A minibinder against ribosomal RNA large subunit methyltransferase H

The binder covers a largely helical surface of ribosomal RNA large subunit methyltransferase H, where aromatic and aliphatic side chains lie among charged groups and adjoining loops. All structures and binding outcomes here are computed predictions, with no measurement behind them.

Target sequence: MRINLIAIGKKMPDWITHGIEHYKKQLPKNYNFTITVLESQNRKSISAENTKNLEEKLILDAASGSTLLIAFDELGKQQSSKELSKSIEKWQLEGESVAMIIGGADGLSSELKQKCNLIWSLSNLTLTHSMARLLLVEQLYRGHSLMTNHPYHRS

Starting binder sequence: SSEAEREEARRERRVRLLAKYFKEIKSLRQIFKLIRKAFERGVDEETITAAWNARKKARAENPEAFSEEEEEGGGKFSDAEIDKLADILAQ

Predicted structure:
């Protein structure tokens, strides 16, 4: 199994970067977890729609070795930590190569979401793209904690 | 008036309290537990960022108060104490 988080935008608040590392270092080595950060295409001379189309091309290139594409979108299906835990177990058994995709400030294009196998949601709260990354890595850790019966998932 | 003034005072209180908590909680594990709980209770990213920057400044000014061993440890606060801090922030 491999899990690659593909995210748009290199600039984040320092505490988000620290939080991501805090949870990432606690993930099992056999997740082969990686984070691929792509440059935002947001420029004052191009529209939000053109920005998303340029970012789609970068995202699909970064995901070109993955067998399962999961788009994270506010309107996607929300997953419980237990449901995520079961998905991770299945991916381990099947040797899945998972790309988890978080868009930039303008979100993901409709065309990209249509090319993804799954469209999920992290929360019913409105999230910045930076906070979405932190919560995603935290949810992976919570899913792991449930499989190992670790006390973290109960907090 | 006073609604805008009360909202500003509440935001300033949240930054001040959270910055205090980030300096008192030695464990990064417990700091990120508090951050998650604060966010769930409506504390915004800008407030968390301001409080974290205050912690960074305190660490730079007095590095001896910030032990790496304590930062990587499990911490001295109970889960119930972290919950109470988050509830206080939400008020």
């Amino acid at each position: 199994m491999r899990i690659n988080l593909i995210a748009i935008g290199k600039k984040m608040p320092d505490w988000i970067t620290h939080g991501i590392e805090h949870y990432k270092k606690q993930l099992p080595k056999n997740y082969n977890f990686t984070i691929t950060v792509l440059e935002s295409q947001n420029r004052k001379s191009i529209s939000a729609e053109n920005t998303k189309n340029l970012e789609e091309k970068l995202i699909l290139d970064a995901a070109s070795g993955s067998t399962l594409l999961i788009a994270f979108d506010e309107l996607g299906k929300q997953q419980s930590s237990k449901e995520l835990s079961k998905s991770i177990e299945k991916w381990q058994l099947e040797g899945e190569s998972v790309a988890m995709i978080i868009g930039g400030a303008d979100g993901l294009s409709s065309e990209l979401k249509q090319k993804c196998n799954l469209i999920w949601s992290l929360s019913n709260l409105t999230l910045t793209h930076s906070m979405a990354r932190l919560l995603l890595v935290e949810q992976l850790y919570r899913g792991h904690s449930l499989m190992t019966n670790h006390p973290y998932h109960r907090s | 008036s006073s609604e805008a003034e009360r909202e500003e005072a509440r935001r300033e209180r949240r930054v001040r309290l959270l910055a205090k908590y980030f300096k008192e909680i030695k464990s990064l594990r417990q700091i990120f537990k508090l951050i998650r709980k604060a966010f769930e209770r409506g504390v915004d990213e800008e407030t968390i960022t301001a409080a974290w920057n205050a912690r960074k400044k305190a660490r730079a000014e007095n590095p001896e108060a910030f032990s790496e061993e304590e930062e990587e440890g499990g911490g001295k606060f109970s889960d119930a104490e972290i919950d109470k801090l988050a509830d206080i922030l939400a008020q």

The 91-residue binder meets this surface with its second and third helices. Each mutant is made from, and compared with, the best design so far, called the baseline.

I48D puts aspartate in place of a third-helix isoleucine that rests against the target's Trp15. The mutant ranks far lower. It has no reliable bound pose, probably because a charge is costly to bury against the indole ring.

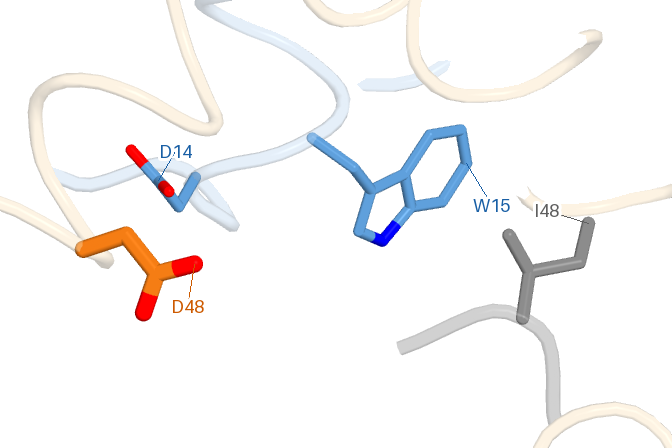
I48D is overlaid on the baseline pose near target Asp14 and Trp15, with the old side chain gray, the new one orange and target residues blue. Each close-up shows one of several predicted models, with close polar atoms joined by dashes; the discussion ignores those that don't recur across predictions.

L28K changes a second-helix leucine that has no consistent target contact. Binding is predicted to improve, and the edit enters the baseline. Lys28 only grazes target His22, while binder Glu45 gains contact with target Ile16 and binder Trp52 loses its packing against target His18. These shifts do not clearly explain the gain.

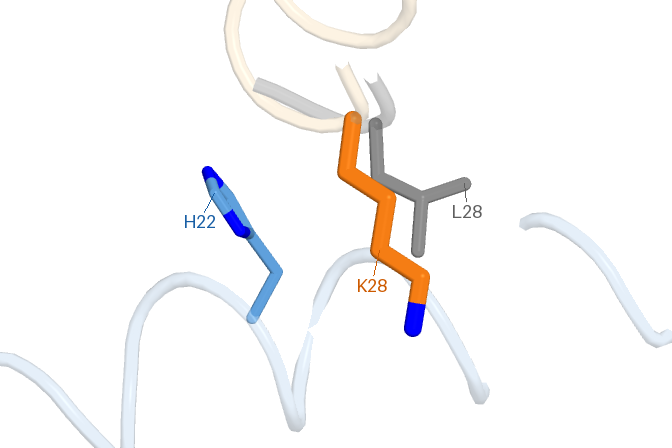
L28K is shown beside target His22.

In I35E, glutamate replaces a second-helix isoleucine that lies against target Trp15. This is expected to be a much weaker binder. No convincing complex emerges, suggesting that this side of the tryptophan also needs a nonpolar neighbor.

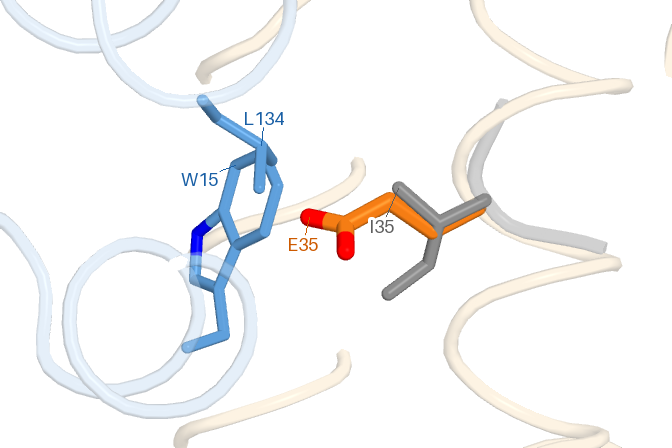
I35E is overlaid on the baseline pose near target Trp15 and Leu134.

E71D shortens an acidic loop residue with no lasting hold on the target. The ranking is essentially unchanged, and the edit is not kept. Aspartate likewise finds no steady partner.

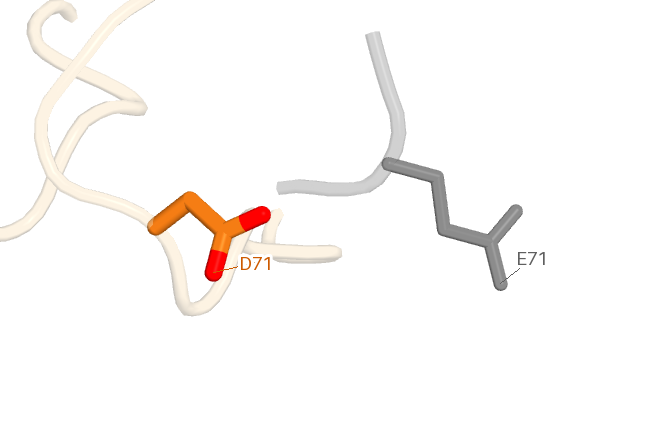
E71D is shown with the baseline overlaid on the mutant pose and no target residue nearby.

F32A removes a second-helix ring that sits against the target's His18, Gly19, His22 and Tyr23. Predicted binding is far worse. Alanine reaches only His22, which binder Arg29 now also touches. A methyl group seems too small to cover this stretch of target helix.

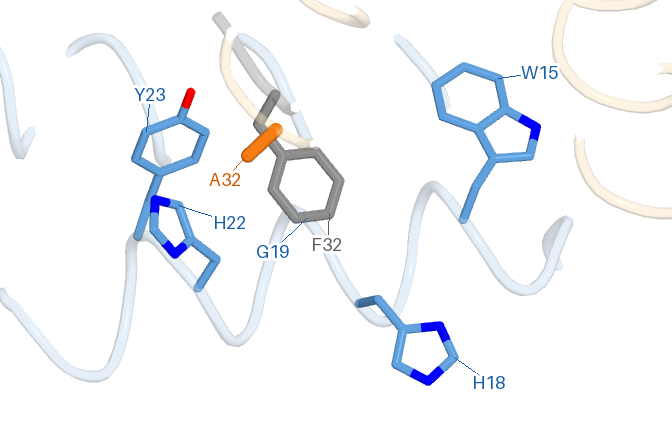
F32A is shown with target His18, Gly19, His22 and Tyr23.

F22L+K23L places leucines at two first-helix positions that do not engage the target. The pair ranks higher and is carried forward. Neither leucine makes steady target contact, but binder Trp52 regains target His18. The benefit may come indirectly through the binder's fold, and cannot be assigned to either edit.

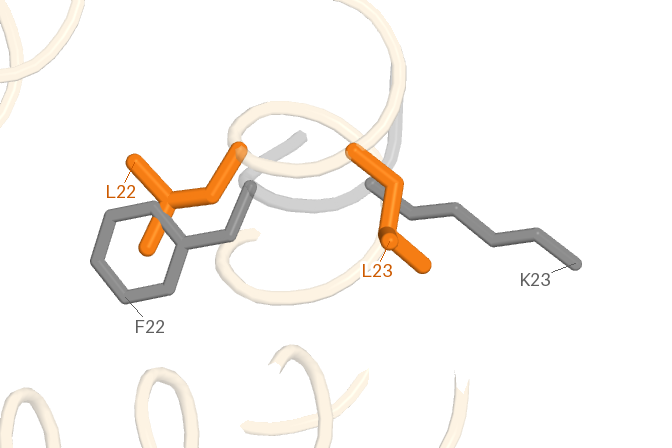
F22L+K23L is shown with no target residue close enough to draw.

E7R+T49S reverses a first-helix charge outside the interface and trims a third-helix threonine that hydrogen-bonds to target Trp15. This mutant ranks lower. Serine keeps the bond and binder Trp52 gains one to target Asp14, but binder Arg36 loses its packing against target Glu138. Either edit could be responsible.

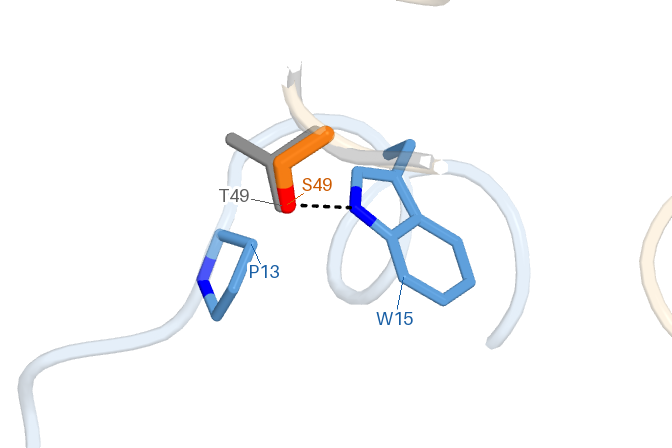
T49S is shown with target Pro13 and Trp15.

F39M replaces a second-helix phenylalanine touching the target's Leu125, Leu127 and Met131. The result is expected to be a stronger binder and becomes the baseline. Methionine keeps Met131 and trades the leucines for target Trp15, while binder Glu45 and Thr49 gain contact with target Met131 and Pro13, respectively. A flexible nonpolar chain may let both helices settle more snugly.

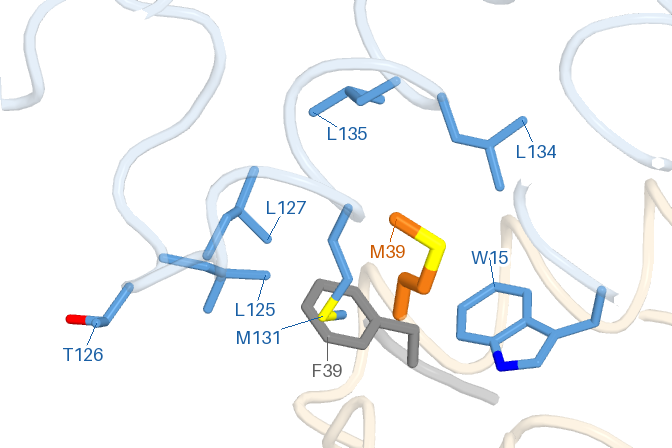
F39M is shown among target Trp15, Leu125, Leu127 and Met131.

M39G+G42A removes that methionine from target Trp15 and Met131, and alters a binder loop glycine with no regular target partner. The ranking falls sharply. The binder cannot be placed reliably, plausibly because glycine leaves a cavity and loosens the helix, though the loop edit may contribute.

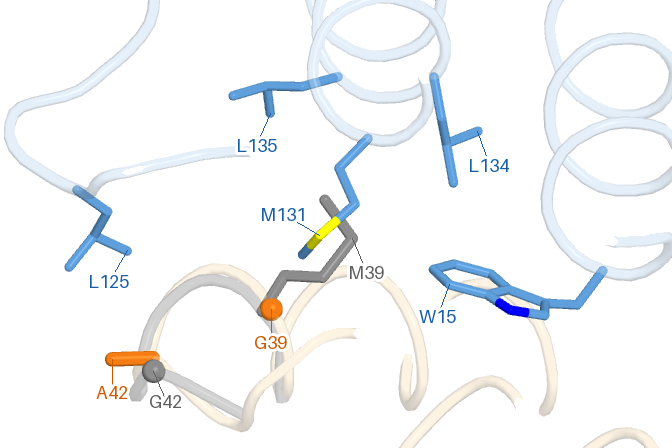
M39G+G42A is overlaid on the baseline pose near target Trp15, Leu125 and Met131.

F32H+R36P changes the ring spanning target His18, Gly19, His22 and Tyr23, along with a second-helix arginine that forms a salt bridge to target Glu138 near the like-charged Arg142. The mutant is predicted to bind far worse. Histidine touches His18 and His22 and makes a backbone hydrogen bond with Tyr23, while proline touches Glu138 without pairing its charge. Binder Glu40 now lies near that acid too. Reduced packing, repulsion and a proline-strained helix could all play a part.

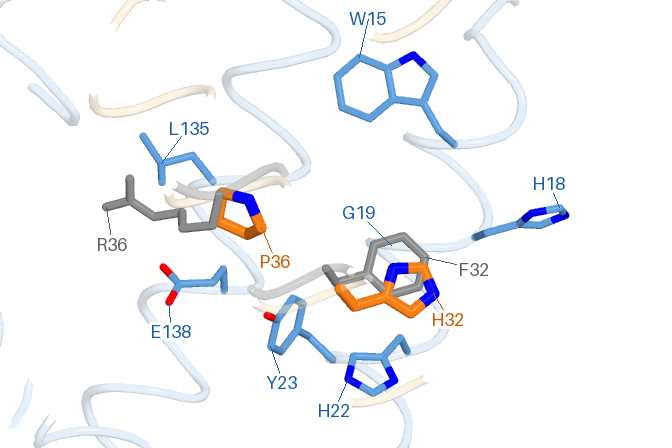
F32H+R36P is shown with target His18, His22, Tyr23 and Glu138.

F32I+I48K replaces the same ring on the target helix and the isoleucine beside target Trp15. A much weaker binder is expected. No dependable pose is found. Both lost aromatic coverage and a charge beside Trp15 would fit the earlier single edits, but their shares are unknown.

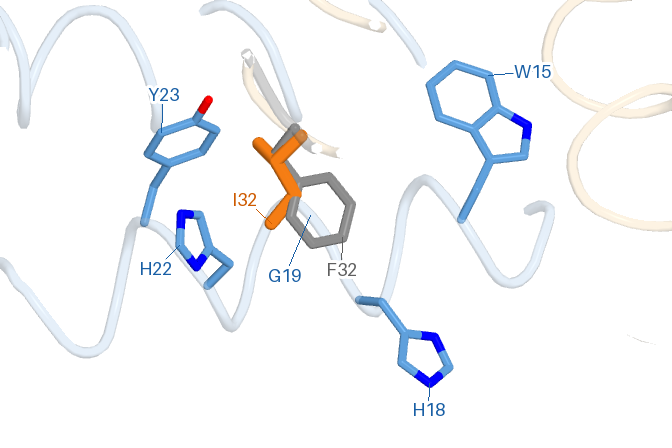
F32I is overlaid on the baseline pose near target His18, Gly19, His22 and Tyr23.

W52L substitutes leucine for the third-helix tryptophan lying against target Trp15 and His18. It ranks far below the baseline. The bound arrangement becomes uncertain, perhaps because leucine is too small to bridge the two rings.

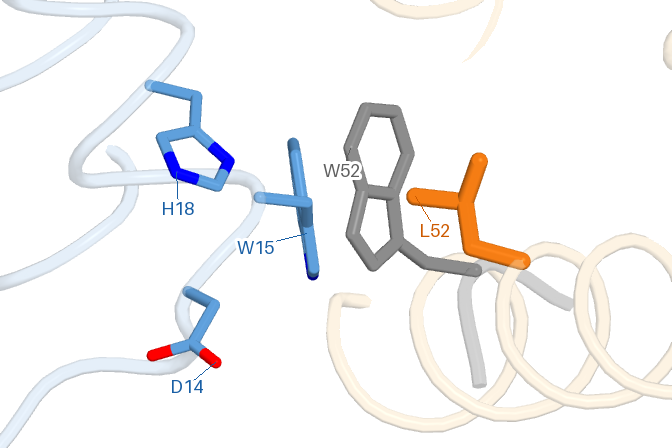
W52L is shown with target Asp14, Trp15 and His18.

M39F+W52Y restores phenylalanine where methionine touches target Trp15 and Met131, and puts tyrosine where tryptophan touches target Trp15 and His18. Predicted binding is much worse. Phe39 resumes its former contacts, and Tyr52 meets target Asp14, Trp15 and His18, hydrogen-bonding to the histidine. Binder Glu45 and Thr49 both lose target Pro13. The drop exceeds the earlier gain from F39M, suggesting that tyrosine is an imperfect substitute despite its contacts.

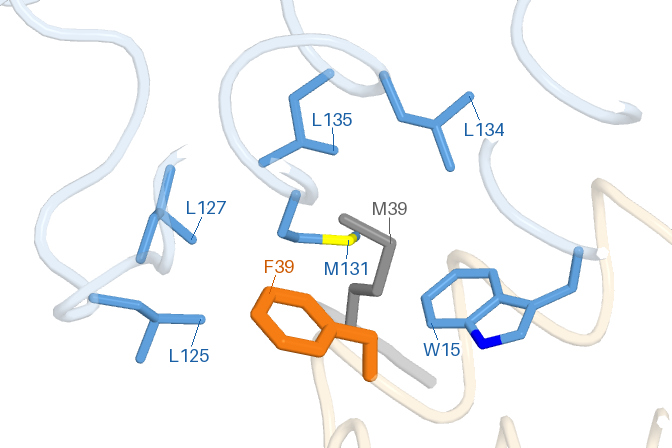
M39F is shown among target Trp15, Leu125, Leu127 and Met131.

E45Q neutralizes a third-helix glutamate that nestles against target Pro13, Ile16, Thr128 and Met131 and hydrogen-bonds to Thr128. The mutant ranks far lower. It lacks a well-defined bound pose. Since glutamine is similar in size, the carboxylate probably matters, perhaps as the stronger hydrogen-bond acceptor.

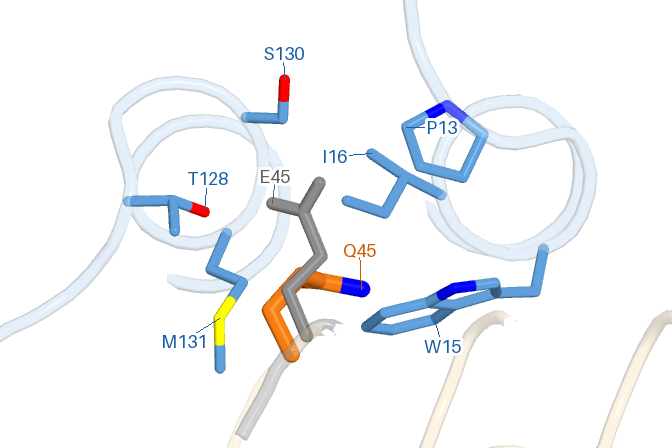
E45Q is overlaid on the baseline pose near target Pro13, Ile16, Thr128 and Met131.

E45K+T49A reverses that charge beside target Thr128 and replaces the threonine that touches target Pro13 and hydrogen-bonds to Trp15. Binding is predicted to be far worse. No trustworthy complex results, possibly because neither new side chain can accept a hydrogen bond, although the two effects cannot be separated.

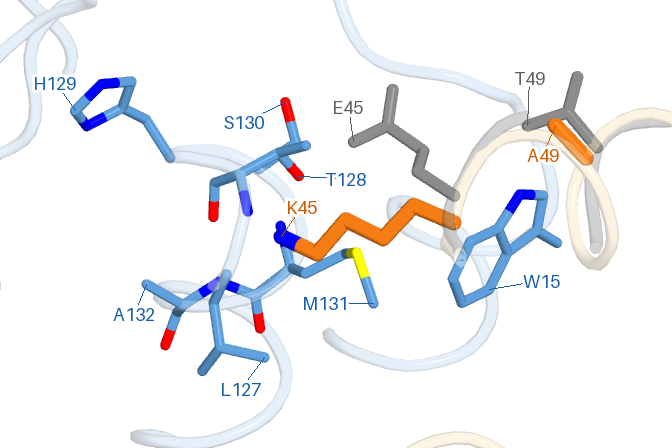
E45K+T49A is overlaid on the baseline pose near target Trp15, Thr128 and Met131.

The best design overall carries F22L+K23L+L28K+F39M. It ranks far higher than the starting design, and its interface is predicted with confidence.

Final binder sequence: SSEAEREEARRERRVRLLAKYLLEIKSKRQIFKLIRKAMERGVDEETITAAWNARKKARAENPEAFSEEEEEGGGKFSDAEIDKLADILAQ

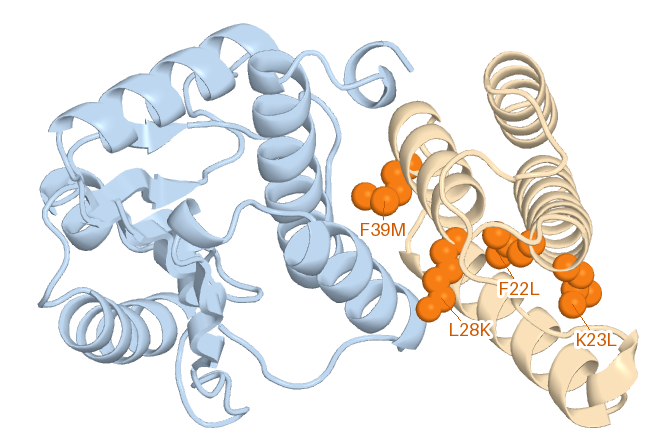
The final complex is shown with the target pale blue, the binder pale orange and side chains that differ from the start as orange spheres.

The predictions favor a binder that surrounds target Trp15 with nonpolar side chains: isoleucines at 35 and 48, methionine in preference to phenylalanine at 39, and a broad tryptophan ring at 52. They also favor binder Phe32 across the target helix from His18 to Tyr23, and a carboxylate at binder position 45 facing target Thr128. Lys28 and the leucines at 22 and 23 of the binder appear to help indirectly.

Around this core, the modelled binder keeps a hydrogen bond from Thr49 to target Trp15, and salt bridges from Arg36, Lys56 and Glu70 to target Glu138, Asp14 and Lys25, respectively, though no mutant isolates their value. The predictions disfavor charge at binder positions 35 and 48, smaller side chains at 32 and 52, and loss of the acid at 45. On the less direct evidence of paired edits, they also argue against glycine or proline on the binding face of the second helix.